The target was a bacterial phage-related protein.

Target sequence: MGDSRKRLKEFPKDVQVTMGGALMIAQYGGMADNVKPLKGFGSGVFEIVDRYDKNAYRLVYAVQIGEQIYVLHAFQKKSKQGISTPKADLDLIKRRYKDAQEAAKHDR

Starting nanobody, numbered sequentially along the chain: EVQLVESGGGLVQPGGSLTLSCAASGSDFSELDMAWYRQAPGKKRELVAGISTTGGTLYMDSVKGRFTISRDNAKNSVYLQMNSLRAEDTAVYYCAAMYLDEVVKTYWGQGTLVTVSS

In silico complex, binder last:
Amino acid sequence: MGDSRKRLKEFPKDVQVTMGGALMIAQYGGMADNVKPLKGFGSGVFEIVDRYDKNAYRLVYAVQIGEQIYVLHAFQKKSKQGISTPKADLDLIKRRYKDAQEAAKHDR
Amino acid sequence: EVQLVESGGGLVQPGGSLTLSCAASGSDFSELDMAWYRQAPGKKRELVAGISTTGGTLYMDSVKGRFTISRDNAKNSVYLQMNSLRAEDTAVYYCAAMYLDEVVKTYWGQGTLVTVSS
């Protein structure tokens, strides 16, 4: 959602392959090895993490009942930062998750 | 709208080989991540192999070393070379195209049956 496609396309090509692969696995309820639930969002929001060239790249997605994967955010976390998602990115993810939930109502 | 047509399925003995083909139309093929999925009787559809727009490949552990995915952007086609086939590879194989937009847009072929008979 928003600029997530643009940000993903700016990642290194090997990172784009990893992110795409995790989404491919998610299509039928699977979970790639580099995916974890994102805390604070219940059971439907996940984060793909790929470490490449001393950087951590992240893509956050939501699954909705029965139909579609919404990509909520894609971002790079600077080296030496902790594991936690920065507050600004979390706030953006929260807003976009609400937007995705509203969009899913119209798909139903 | 992307349309996908698979071909190359059939009956093969264990240890044999098959090549699956998938022709795409209706969109810019160079912008699509491509994949093969399969669905065995009574199981969920599962990823087998994927290939990115840039040619990077991904294989599930069950097929790694035996299957090879490739793409030919000039022919708008993706291929799955299947070698050393086993009974557990018996499934309907589906070509898929993925475009990342607001949502993951996934387009599916109708599938081609591969039967590995013991």

All structures and effects on binding described here were computed with a model, not measured.

Round 1 tested V103I in the nanobody's CDR3, and the mutation was predicted to be neutral. Valine had rested against the target's Q68 and Y70, whereas isoleucine kept only Y70, and the binder's neighboring E102 picked up a contact with target M1. The extra carbon brought no evident advantage, so the starting design remained the parent.

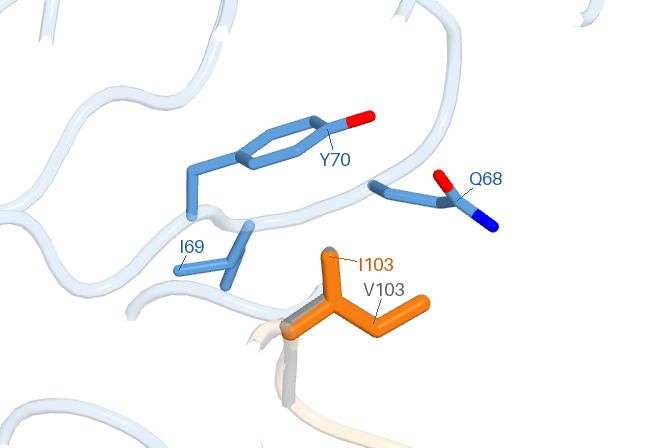
V103I beside target Q68, I69 and Y70, with the old side chain in gray, the new one in orange and target residues in blue. The close-ups each come from a single predicted structure, whose polar contacts are dashed; the text follows the consensus of the predictions, so the two can differ.

In round 2, E102F in CDR3 was expected to enhance affinity. Glutamate had only grazed the target. Phenylalanine settled against target Y70, D99 and A100, and its backbone formed a hydrogen bond with that of target V71. The ring probably covered this patch better than a flexible, charged side chain could. This variant became the parent.

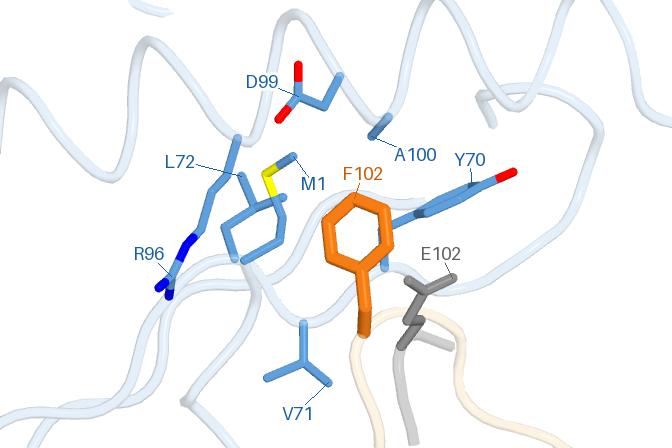
E102F among target residues including Y70, V71, D99 and A100.

Round 3 brought V104Q, also in CDR3, which was predicted to be strongly deleterious. Valine had lain against target I69 and shared a backbone hydrogen bond with it. With glutamine, the model could not place the nanobody reliably, so there were no new contacts to interpret. A polar amide may have been a poor match for this hydrophobic spot, and V104 stayed.

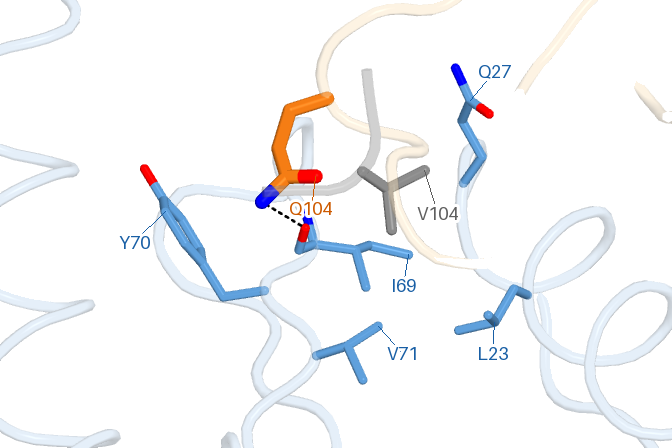
V104Q with target L23, Q27, I69, Y70 and V71.

The CDR3 mutation Y99E ranked worse than the parent in round 4. Tyrosine had both leaned on target R5 and hydrogen-bonded to it. Glutamate found no stable partner, despite carrying the opposite charge to arginine. Hydrogen bonds from the binder's E31 backbone to target R5, and from its T53 to target K9, also disappeared. The parent kept its tyrosine.

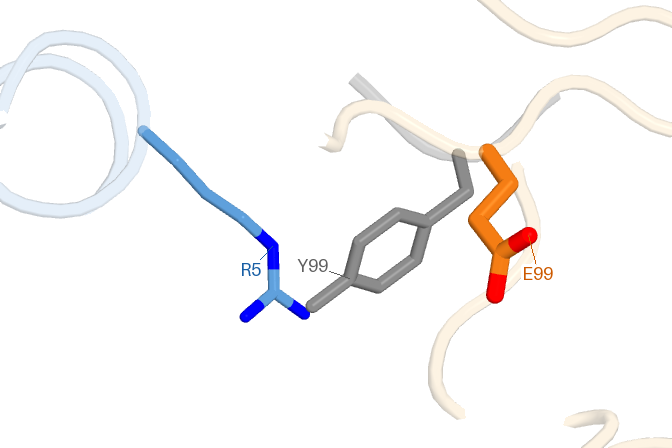
Y99E next to target R5.

Round 5 moved to CDR2 with S52M, and the variant was predicted to bind more tightly. Serine had scarcely reached target V17, while methionine stretched along V17, G20 and M24 on one face of a target helix. Since glycine has no side chain, G20 likely left a hollow that suited a long, nonpolar residue. The binder's T54 and M98 also gained contacts with target Q16 and G20, respectively. S52M was carried forward alongside E102F.

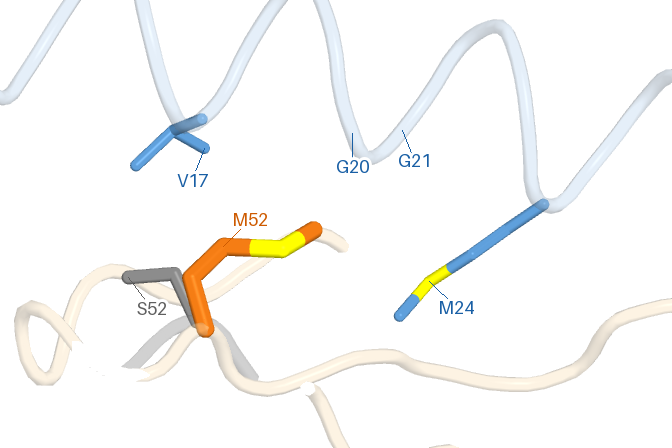
S52M with target V17, G20, G21 and M24.

In round 6, F102E restored the starting residue and was computed to be unfavorable. The ring's packing against target M1, Y70, D99 and A100 gave way to glancing contacts, and the backbone bond to target V71 was lost. Phenylalanine evidently still mattered with M52 present, and it was retained.

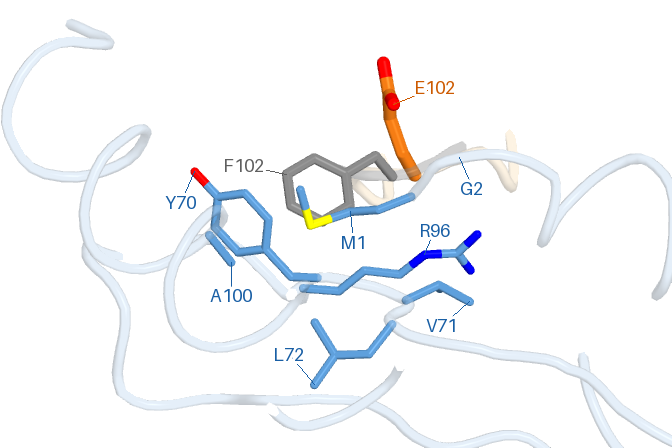
F102E near target residues including M1, Y70, V71 and A100.

Round 7 tried Y99L, which was expected to reduce affinity. Like glutamate, leucine lost both the hydrogen bond and the packing with target R5, and made no lasting contact in their place. Hydrophobicity alone seemed unable to replace a flat ring tipped with a hydroxyl. The parent was unchanged.

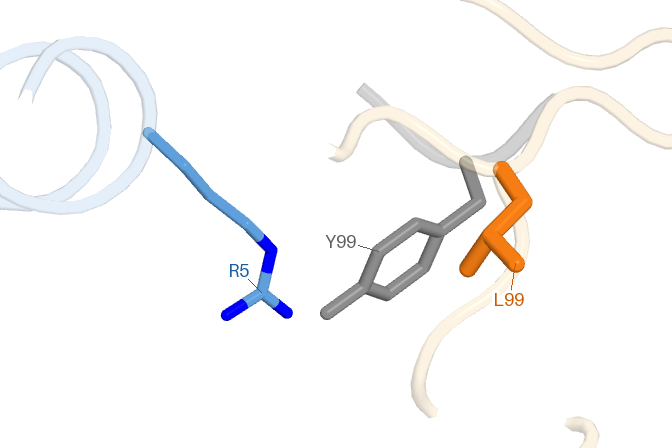
Y99L alongside target R5.

T54V in CDR2 ranked about level with the parent in round 8. Valine has nearly the shape of threonine, and it touched the same target residues, K13 and Q16. This suggested that the threonine hydroxyl contributed little. The mutation was not adopted.

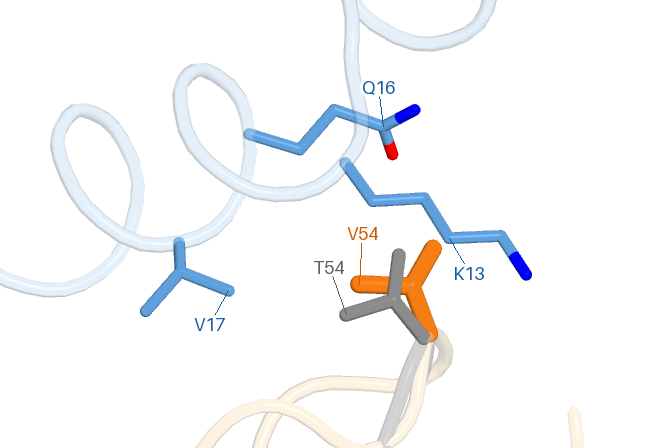
T54V with target K13, Q16 and V17.

With F102Y in round 9, the nanobody was predicted to bind more weakly. Tyrosine held on to target M1 and Y70 but lost D99, A100 and the backbone bond to V71. Its added hydroxyl may have kept the ring from seating against the helix that carries target D99 and A100. F102 remained in place.

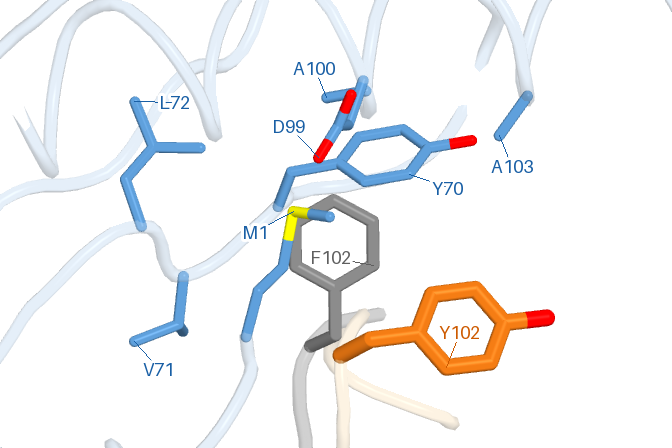
F102Y among target residues including M1, Y70, V71, D99 and A100.

Round 10 introduced M98L in CDR3, with little expected effect on affinity. Methionine had covered target G20, L23 and M24, while leucine sat against M24 and Q27. One set of contacts along the helix apparently compensated for the other, and the parent kept M98.

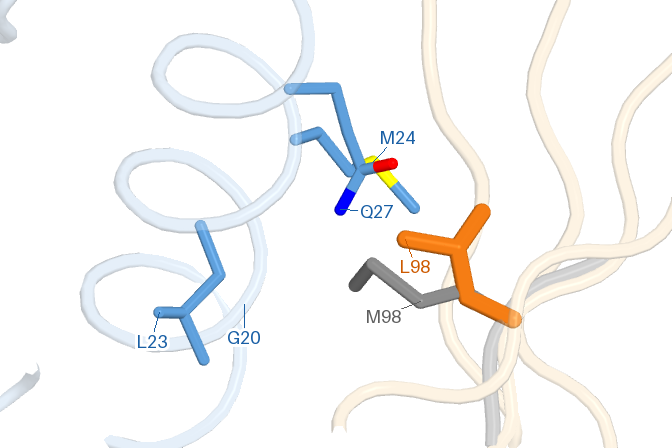
M98L beside target G20, L23, M24 and Q27.

In round 11, F102V was predicted to be deleterious. Of phenylalanine's partners on the target, valine retained only Y70, and the backbone bond to V71 went as well. The binder's Y99 and E31 backbone also lost their hydrogen bonds to target R5. Although nonpolar, valine was probably too short to span the patch, and it was set aside.

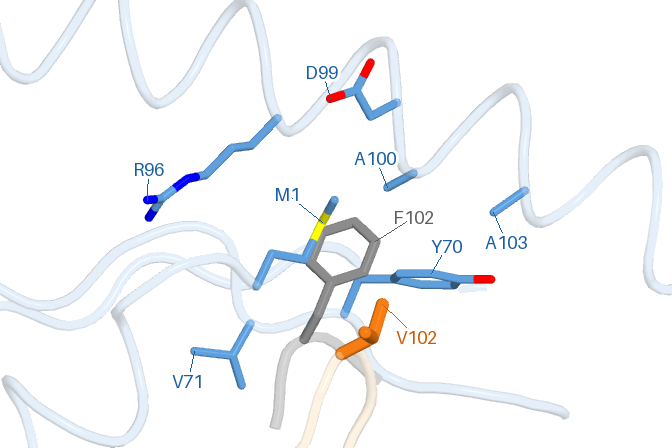
F102V near target residues including M1, Y70, V71, D99 and A100.

Round 12 tested G56I in CDR2, which ranked far worse than the parent. Glycine had just brushed target V17. Isoleucine pressed against both V17 and K13, but the binder's T54 lost its hold on target K13 and Q16. The new side chain may have crowded the loop or disturbed a backbone shape that favors glycine. G56 was kept.

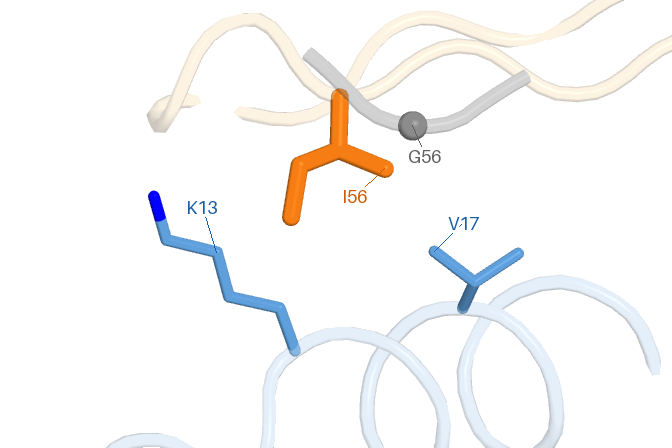
G56I with target K13 and V17.

G56T followed in round 13 and was computed to be highly unfavorable. Threonine made fuller contact with target V17 than glycine had. However, the binder's T53 lost its hydrogen bond to target K9, and E31 lost both its salt bridge and its backbone bond to target R5. With polar and nonpolar branched residues faring alike, the likely problem was space or backbone geometry. The parent stood.

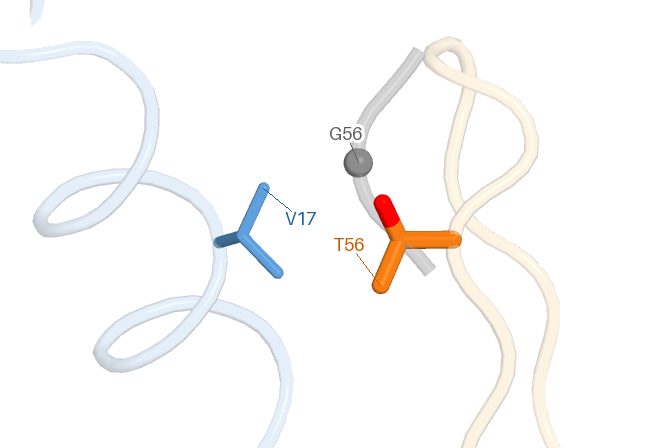
G56T next to target V17.

In round 14, V104M was predicted to be neutral. Methionine preserved the packing and backbone bond with target I69 and also reached target L23, while the binder's M98 let go of L23 and G20. Taken with V104Q, this suggested that nonpolar character mattered more here than exact shape. Valine stayed in the parent.

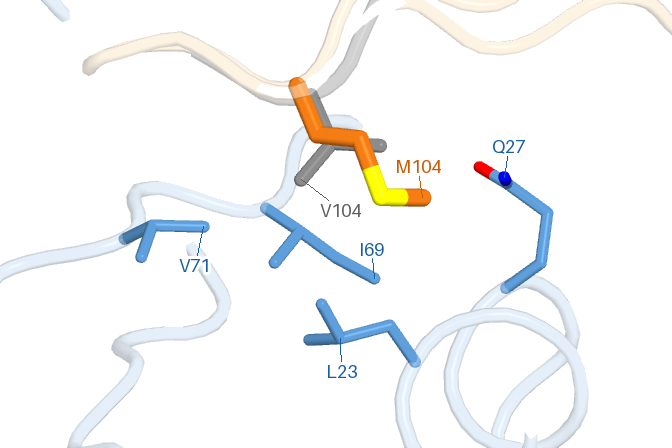
V104M beside target L23, Q27, I69 and V71.

Round 15 revisited Y99E, now on the parent carrying M52, and the variant was predicted to bind more weakly. Glutamate again failed to replace tyrosine's contacts with target R5, and the binder's E31 backbone bond to that arginine was again lost. The added packing in CDR2 had not made tyrosine dispensable, so it was retained.

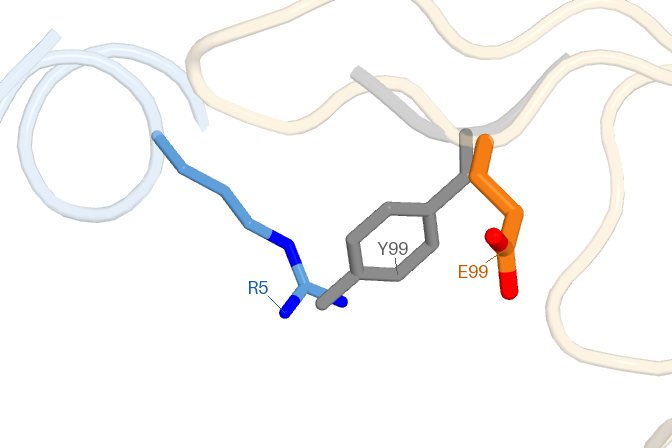
Y99E shown with target R5.

Round 16 tested L100I in CDR3, which was predicted to be beneficial. Both residues made a backbone hydrogen bond to target R5 and nestled against target L8 and L23, so the contacts did not explain the gain. Isoleucine branches closer to the backbone and may have steadied the loop or fitted more snugly. The mutation was kept.

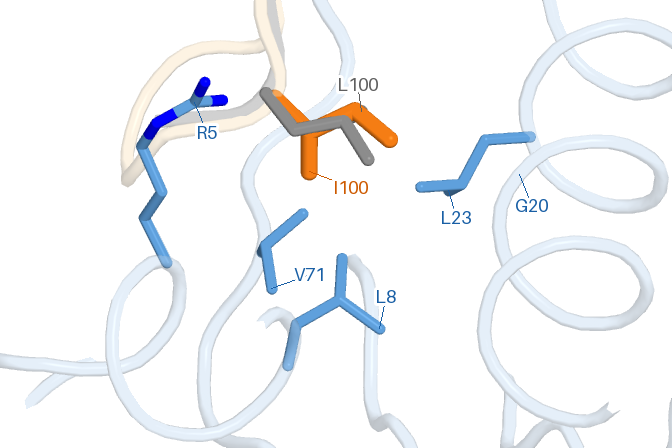
L100I with target R5, L8, G20, L23 and V71.

The best design combined S52M+L100I+E102F. It ranked far better than the starting nanobody, and its interface was predicted with confidence.

Final sequence: EVQLVESGGGLVQPGGSLTLSCAASGSDFSELDMAWYRQAPGKKRELVAGIMTTGGTLYMDSVKGRFTISRDNAKNSVYLQMNSLRAEDTAVYYCAAMYIDFVVKTYWGQGTLVTVSS

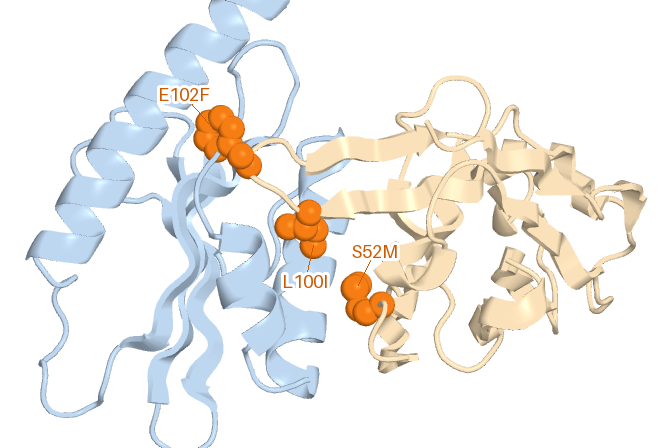
The whole final complex, with the target in pale blue, the nanobody in pale orange and the side chains from S52M+L100I+E102F as orange spheres.

Overall, the predictions favored a binder that covered the target helix around V17, G20, L23 and M24 with nonpolar side chains. On the nanobody, that meant methionine at 52, methionine or leucine at 98, and isoleucine over leucine at 100. The binder's Y37, R45, L47, M60, T106 and W108 extended the interface across target M24, I25, Q27 and Y28, although their importance was not tested.

Along the target strand from I69 to V71, the preferred CDR3 combined backbone hydrogen bonds with hydrophobic packing. Phenylalanine at binder position 102 outranked glutamate, valine and even tyrosine. Position 104 accepted valine or methionine, and 103 accepted valine or isoleucine. At target R5, the predictions favored tyrosine at binder position 99, which offered both a ring and a hydrogen bond, with the binder's E31 supplying a salt bridge.

The changes to avoid, by these predictions, were above all glutamine at 104 and branched residues in place of G56, followed by the tested replacements of Y99 and F102. Extra contact was not enough on its own: a larger side chain helped at 52, but at 56 it touched more of the target and sharply lowered predicted affinity.